A binder for this site on a putative transcriptional regulator from Actinomycetota had to deal with mixed chemistry. The target's helices and connecting loops placed nonpolar side chains beside charged ones and exposed peptide groups. Covering nonpolar surface is generally favorable, but polar groups stripped of water need new partners.

The target sequence was: MKTLNTVRATRRERGLTQEALAALCLVSRQTIVSLEAGQHDPSLVLALRISEALGTSVHDVFRLNDEAGHRVL

The starting binder, a nanobody, was: QVQLQESGGGLVQPGGSLRLSCAASGFTFSTSYEFWVRQAPEKGLEWVSTIRISKGSTYYADSVKGRFTVSRDNAKNTLYLQMNSLKPEDAAQYYCAKSVILSSGRVRYYRGQGTQVTVSS

Computed backbone of the complex, before any changes:
């Protein structure tokens, strides 16, 4: 996956179930389940909705997955 | 700086009603979601209800649907939770929380100190 996220931890800190977060973000529960498991990259719209629902900035919950450690200088 | 103060908790009999209030004070730019969450002793935090400010849409946990109503008075900047048909399992510390969009564009989560709801058997 090209992104990493901390959605599960942040959601649990807020007391939200996966189903509740999915309803707030207008997606299926399975979409939240698979996202938290790192099984897909979210659309920009979904990432913004999740961040807003969790009360956090998008960059605080989502980041690029740079496993190669490659830098562009 | 946002400060949230819950009130309206207390002791009720099963089947009774309470109305919780959450007054916000301090400087706020805007909120997108306002929440009620609760915590019973030795249990984790449980989401109860949310109102989405831009649309006024309301959302409820299955355990409270049909019994609880979330609402907001925009003029008073106050969030409410009307709780009807209360059950022993509703006993908890109830917190309001808000997702606040700051002028920087960052989003911050604020949660109050809570108000206790006790349902006697």
């Amino acid at each position: 996956m090209k992104t990493l996220n901390t959605v599960r931890a942040t959601r649990r800190e807020r007391g939200l179930t996966q189903e509740a977060l999915a309803a707030l973000c207008l997606v299926s529960r399975q979409t939240i389940v698979s996202l938290e498991a790192g099984q897909h990259d979210p659309s920009l719209v979904l990432a913004l909705r999740i961040s807003e629902a969790l009360g956090t900035s998008v960059h605080d919950v989502f980041r690029l997955n740079d496993e190669a450690g490659h830098r562009v200088l | 700086q946002v400060q949230l103060q819950e009130s309206g908790g207390g002791l009720v009999q099963p089947g009774g009603s309470l109305r919780l209030s959450c007054a916000a004070s301090g400087f706020t730019f805007s909120t997108s979601y306002e929440f009620w969450v609760r915590q019973a002793p030795e249990k984790g935090l449980e989401w109860v209800s949310t109102i989405r400010i831009s649309k006024g849409s309301t959302y409820y946990a299955d355990s409270v649907k049909g019994r609880f109503t979330v609402s907001r008075d925009n003029a008073k900047n106050t969030l409410y939770l009307q709780m009807n048909s209360l059950k022993p399992e509703d006993a908890a510390q109830y917190y309001c929380a808000k997702s606040v969009i700051l002028s920087s564009g960052r989003v911050r989560y604020y949660r109050g100190q809570g108000t206790q709801v006790t349902v006697s058997s």

All structures and binding outcomes described here were computed, and none was measured. Residues are numbered sequentially along each chain, without an antibody numbering scheme.

In the starting model, the nanobody's first two binding loops, CDR1 and CDR2, met around target Leu24, CDR3 ran past target Gly55, and framework residues lay against the region around target Gly15. Each variant was made from and compared with the working design, meaning the best design so far.

The first variant combined S99N, V107S and Y109L, and predicted affinity fell steeply. Binder Ser99 had hydrogen-bonded to the backbone of target Glu52 and Gly55, while binder Val107 covered target Gly55 and Thr56 and binder Tyr109 lay against target Arg14 and Gly55. The variant could not be placed reliably. Reduced packing was a plausible cause, but the effects of the mutations could not be separated.

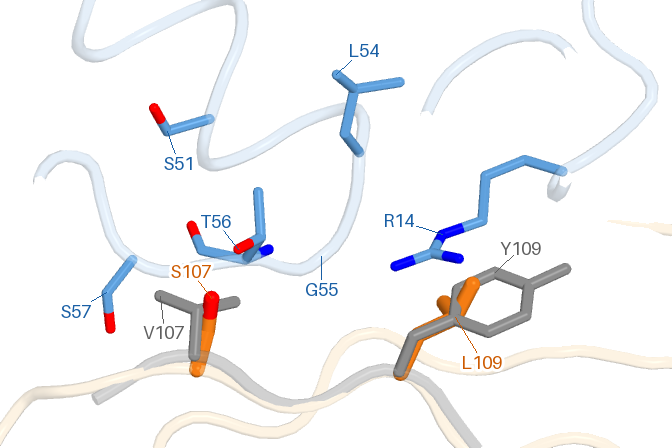
Y109L and V107S are overlaid on the earlier pose, with old side chains gray, new ones orange and target residues, including Arg14, Gly55 and Thr56, blue. In every panel, a dashed line is a polar contact in that particular model; the text counts only contacts that most of the models share.

Y33N alone was predicted to impair binding severely. The binder's tyrosine had rested against target Leu24, Glu52 and Ala53 and hydrogen-bonded to the Leu24 backbone. With asparagine, no dependable complex emerged, suggesting that a small polar amide could not replace the broad surface of a ring.

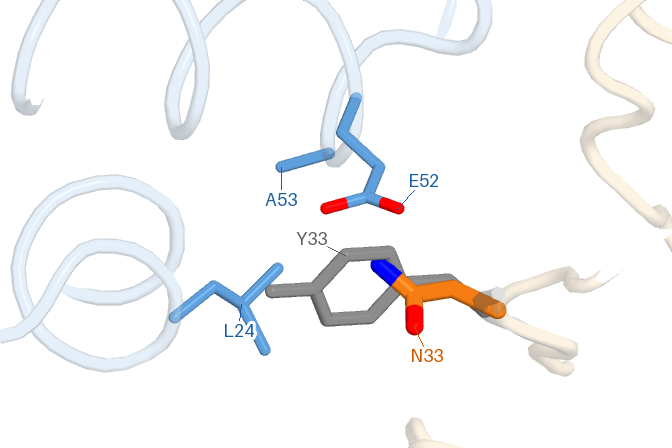
Y33N is superimposed on the earlier pose beside target Leu24, Glu52 and Ala53.

The calculation also disfavored Y33L with V107S and Y109S. These mutations removed the ring beside target Leu24 and shortened the side chains covering target Gly55, leaving the binding orientation uncertain. The contacts did not explain why the penalty was milder than for Y33N alone.

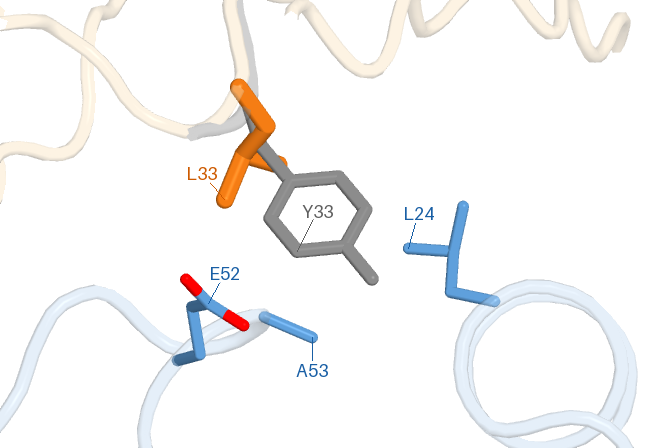
Y33L is laid onto the earlier pose near target Leu24, Glu52 and Ala53.

With T50I and Y59S in CDR2, predicted affinity fell sharply. Binder Thr50 had touched target Leu24, and binder Tyr59 had covered both that residue and target Ala23. Serine may have left this nonpolar patch exposed, or isoleucine may have crowded it; no reliable model was available to decide.

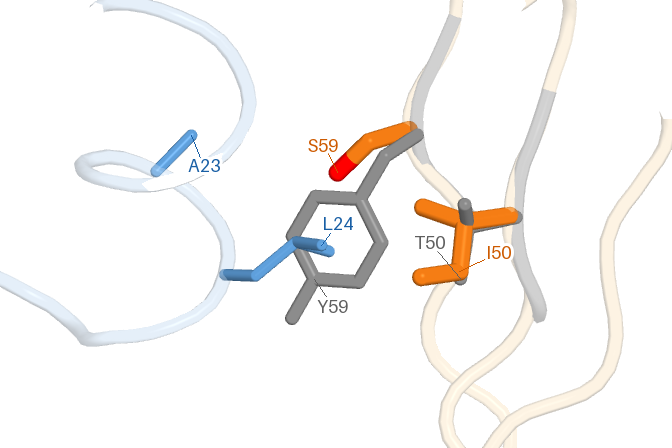
Y59S and T50I are overlaid on the earlier pose at target Ala23 and Leu24.

Y109F was strongly disfavored by the calculation. Binder Tyr109 had packed against target Arg14 and Gly55 and shared a main-chain hydrogen bond with the latter. Phenylalanine lacks only the hydroxyl and could in principle do the same, so these contacts did not account for the variant's failure to dock convincingly.

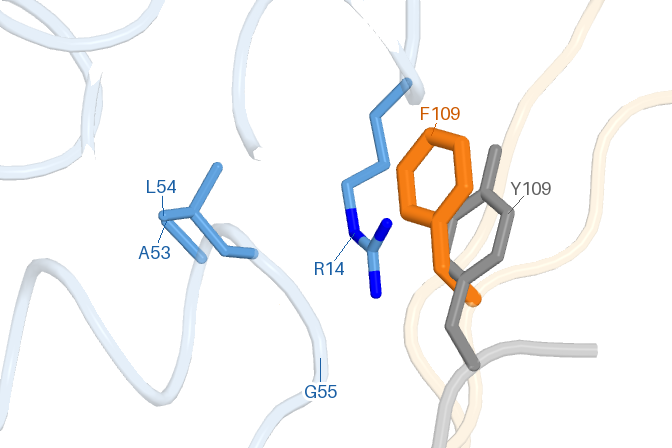
Y109F is shown with target Arg14, Ala53, Leu54 and Gly55.

V107N was predicted to improve binding. Like valine, binder Asn107 lay against target Gly55 and Thr56, but a hydrogen bond to the Thr56 backbone replaced the one from the binder's main chain to target Ser57. An amide suits an exposed peptide group, which may explain the gain. V107N entered the working design.

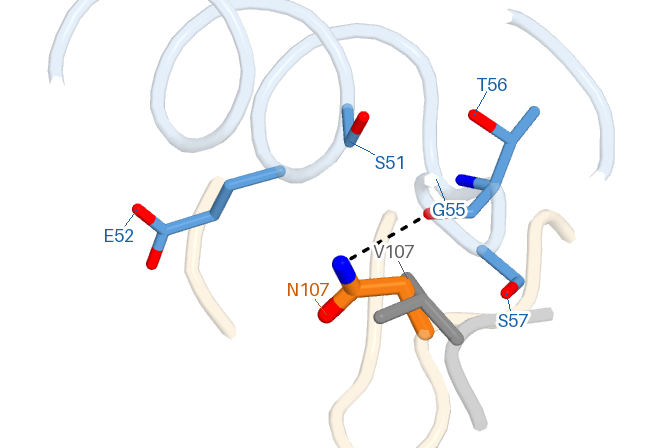
V107N is shown beside target Gly55, Thr56 and Ser57.

When S32L and I101R were introduced together, predicted affinity rose. Binder Leu32 kept contact with target Glu52 but gave up serine's hydrogen bond to it. Binder Arg101 formed a salt bridge with the same glutamate, which isoleucine had only grazed, and binder Arg108 gained a main-chain hydrogen bond with target Gly55. Charge pairing was a likely contributor, although neither mutation was tested alone. Both were carried forward.

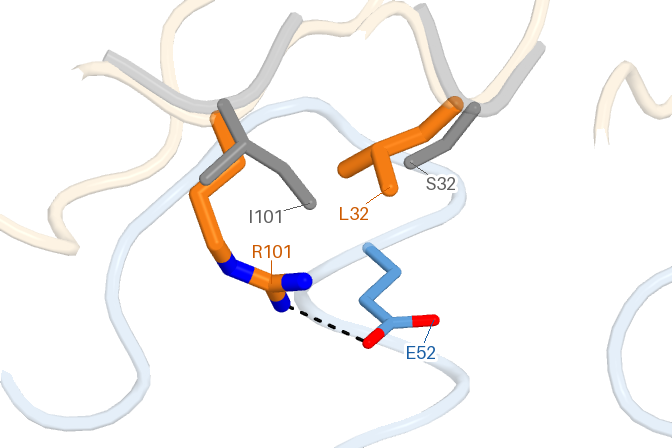
S32L and I101R are shown with target Glu52.

The pair S99L and Y109M produced a large fall in predicted affinity. Binder Ser99 and Tyr109 had both hydrogen-bonded to the backbone of target Gly55. Their replacements instead touched target Leu24 in a different binding arrangement, suggesting that the original pair had helped keep CDR3 in register.

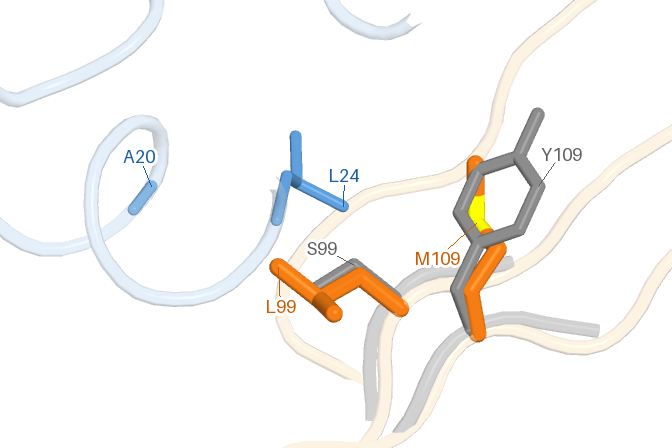
S99L and Y109M appear near target Ala20 and Leu24, with the old binder laid onto the new pose.

A variant carrying L32S, T50R and R101L was heavily disfavored. It removed the arginine that paired with target Glu52 and put a long, charged side chain where binder Thr50 had met nonpolar target Leu24. Either change could have contributed to the absence of a well-defined complex.

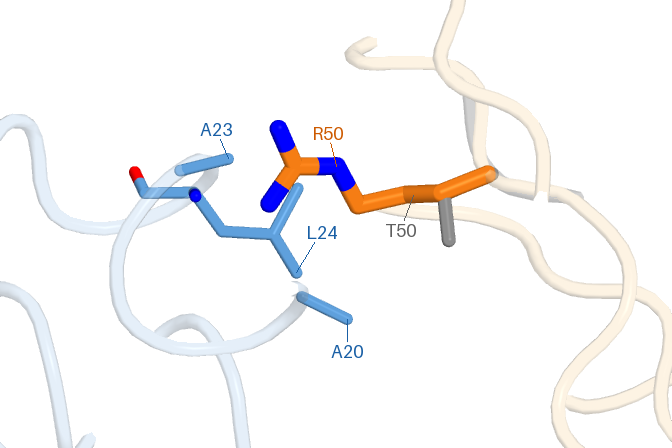
T50R is superimposed on the earlier pose by target Ala20, Ala23 and Leu24.

Together, Y59V, R106T and N107R were predicted to impair binding greatly. The binder lost its ring over target Ala23 and Leu24, the arginine that had formed a salt bridge with target Asp60, and the amide beside target Thr56. Its placement became uncertain, and the cost could not be assigned to any one mutation.

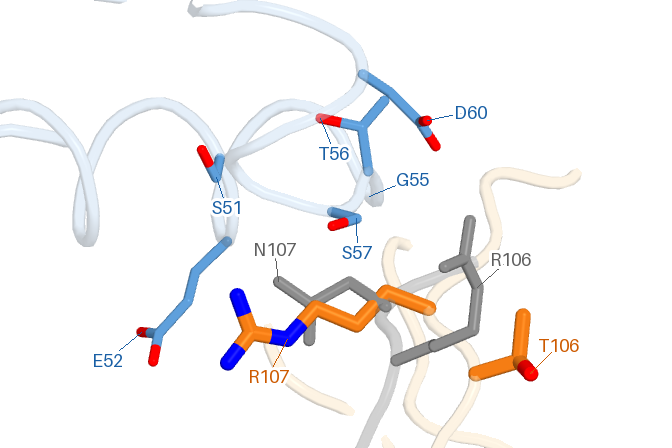
N107R and R106T are shown with target Gly55, Thr56, Ser57 and Asp60.

Predicted affinity fell markedly with S99D and R106F. Binder Ser99 had bonded to the target backbone, where carbonyl oxygens would be poor partners for a negative aspartate. Phenylalanine, meanwhile, could not preserve the salt bridge to target Asp60. Both explanations remained inferences, since no trustworthy complex was obtained.

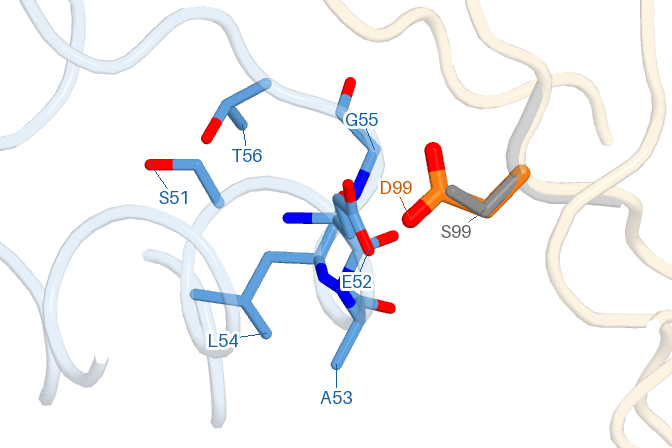
S99D is overlaid on the earlier pose along target Ser51 through Thr56.

Y33W with R106Q was disfavored by the calculation. Binder Trp33 still touched target Leu24 and Ala53 but lost the contact with target Glu52 and the hydrogen bond to Leu24. Binder Gln106 found no lasting partner in place of target Asp60. Although binder Phe35 gained contact with target Leu24, binder Ser99 and Arg108 lost their hydrogen bonds to target Gly55, so the disturbance apparently spread beyond the mutated positions.

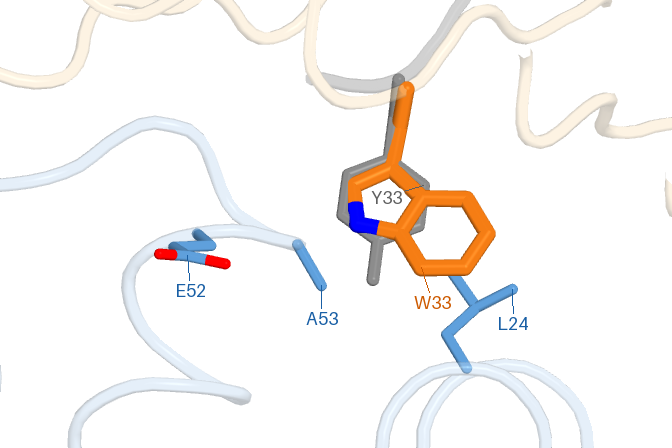
Y33W is shown against target Leu24, Glu52 and Ala53.

On its own, S99W was predicted to impair binding severely. The binder's serine had sat within hydrogen-bonding reach of the backbone at target Glu52 and Gly55. A bulky indole probably could not fit there, consistent with the lack of a settled binding orientation.

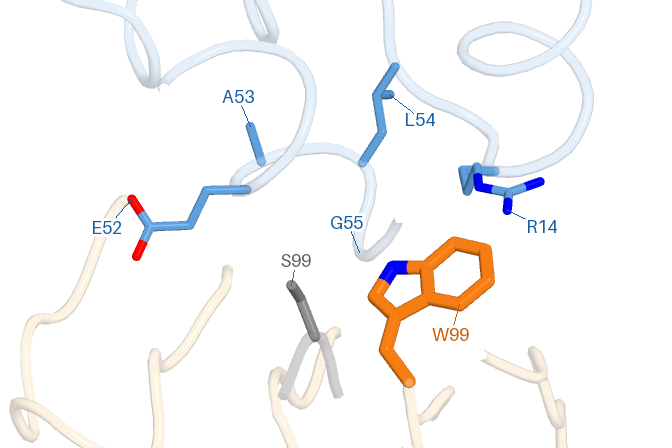
S99W is shown near target Arg14, Glu52 and Gly55.

L32K brought a steep fall in predicted affinity. Binder Leu32 had leaned against target Glu52, and although lysine offered a complementary charge, the variant could not be positioned reliably. Binder Arg101 already paired with that glutamate, so another positive group may have added repulsion while sacrificing leucine's packing.

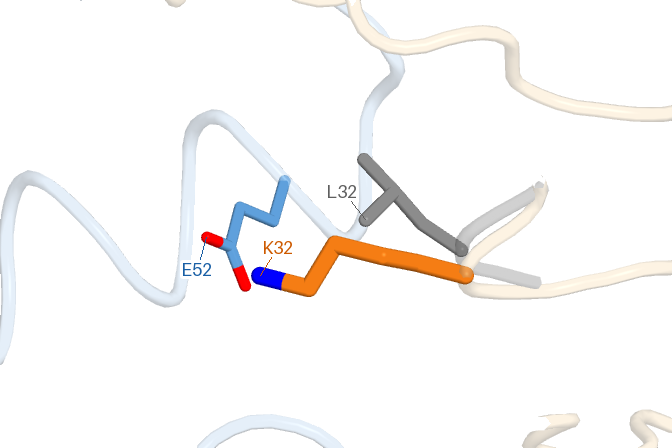
L32K is laid onto the earlier pose next to target Glu52.

The calculation strongly disfavored the combination of Y33M, N107T and R108I. Binder Met33 touched only target Ala53, giving up target Leu24 and Glu52. Binder Thr107 still covered target Gly55 and Thr56 and bonded to the backbone of target Ser57, but binder Ile108 lacked arginine's main-chain bond to Gly55. Binder Phe35 also parted from target Leu16. Taken together, these changes suggested a more loosely packed interface.

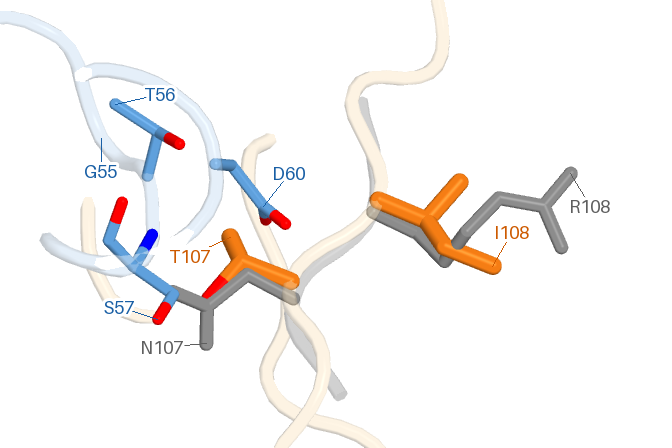
N107T and R108I appear by target Gly55, Thr56, Ser57 and Asp60, with the old binder laid onto the new pose.

With Y59R alone, predicted affinity fell sharply. Binder Arg59 retained contact with target Ala23 but not with target Leu24, and a new contact between binder Phe35 and that leucine evidently did not compensate. A flat ring probably covered this nonpolar helix surface better than a flexible, charged chain.

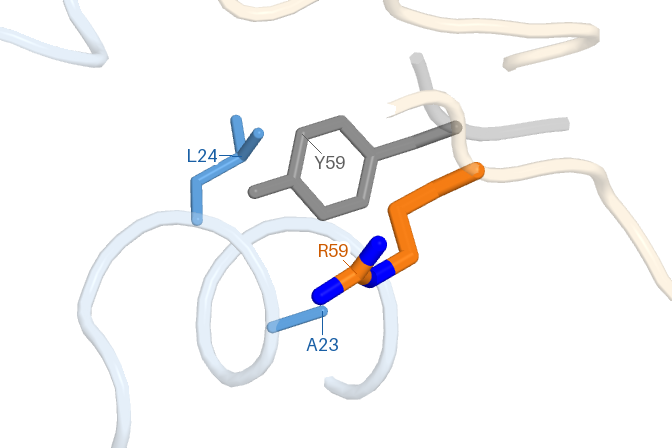
Y59R is shown at target Ala23 and Leu24.

The combination of Y33F, S99N and N107L was predicted to improve binding. Binder Phe33 lost tyrosine's hydrogen bond but preserved its packing against target Leu24, Glu52 and Ala53. Binder Asn99 bonded to the backbone of target Glu52 and Ala53 and rested against target Gly55, where serine had made a hydrogen bond. Binder Leu107 extended its coverage beyond target Gly55 and Thr56 to Ser51 and Glu52, exchanging the bond to Thr56 for one from its main chain to target Ser57.

Elsewhere, binder Phe35 gained contact with target Leu24, and binder Arg108 lost its bond to target Gly55. Broader packing may have outweighed the lost hydrogen bonds, though no mutation could be credited individually. S99N had also appeared in a strongly disfavored variant, showing how little a combined result says about one member. All three mutations joined the working design.

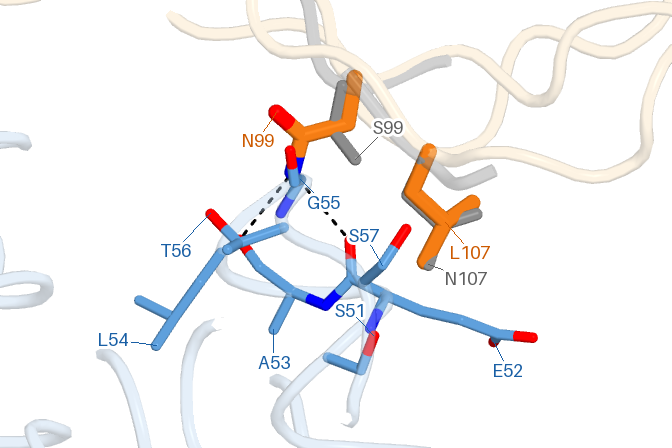
N107L and S99N are shown along target Ser51 through Ser57.

L32D with Y59V was strongly disfavored. Aspartate introduced a negative charge where binder Leu32 had touched target Glu52, and valine offered less surface than binder Tyr59 to target Ala23 and Leu24. Repulsion and lost packing were both plausible, but no dependable complex was available to distinguish them.

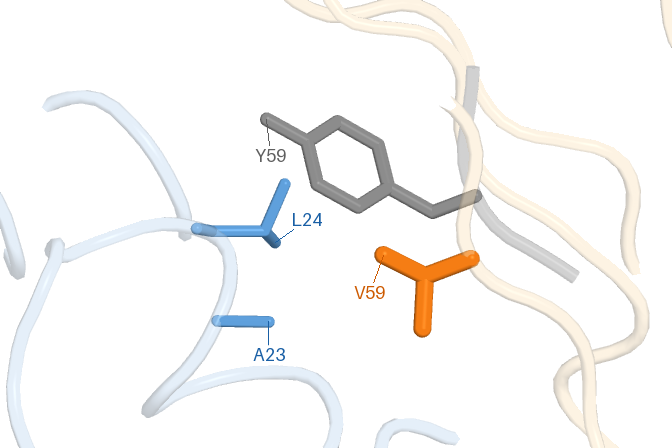
Y59V is shown beside target Ala23 and Leu24.

The best design overall carried S32L, Y33F, S99N, I101R and V107L relative to the start. Its interface was modelled with confidence, and the calculation favored it over the starting nanobody by a wide margin.

Its sequence was: QVQLQESGGGLVQPGGSLRLSCAASGFTFSTLFEFWVRQAPEKGLEWVSTIRISKGSTYYADSVKGRFTVSRDNAKNTLYLQMNSLKPEDAAQYYCAKNVRLSSGRLRYYRGQGTQVTVSS

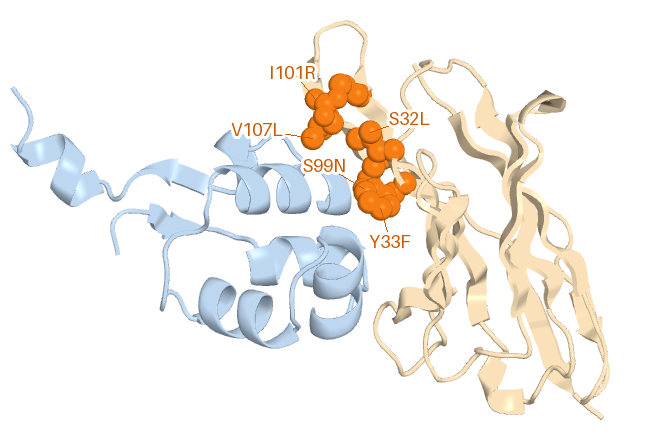
The whole final complex is shown with the target pale blue, the binder pale orange and side chains that differ from the start as orange spheres.

For this target, the predictions favored aromatic cover around target Leu24, supplied by binder Phe33 and Tyr59 with support from Phe35 and Thr50. Along the target segment from Ser51 to Ser57, they favored a compact, neutral hydrogen-bond donor at binder position 99, leucine at 107 in the company of Phe33 and Asn99, and tyrosine specifically at 109. The preferred design paired binder Arg101 and Arg106 with target Glu52 and Asp60, respectively, and kept an uncharged leucine at binder position 32. The binder's framework residues Leu45 and Trp47 covered the region around target Gly15, although alternatives there were untested.

The predictions argued against a charge at binder position 32, a bulky residue at 99, and removal of the rings at 33 or 59. Variants that gave up either salt bridge were also disfavored, always alongside other mutations. Overall, the favored binder laid rings over the target's nonpolar helix surfaces, offered hydrogen bonds to its exposed backbone and placed arginines where each could reach a carboxylate of its own.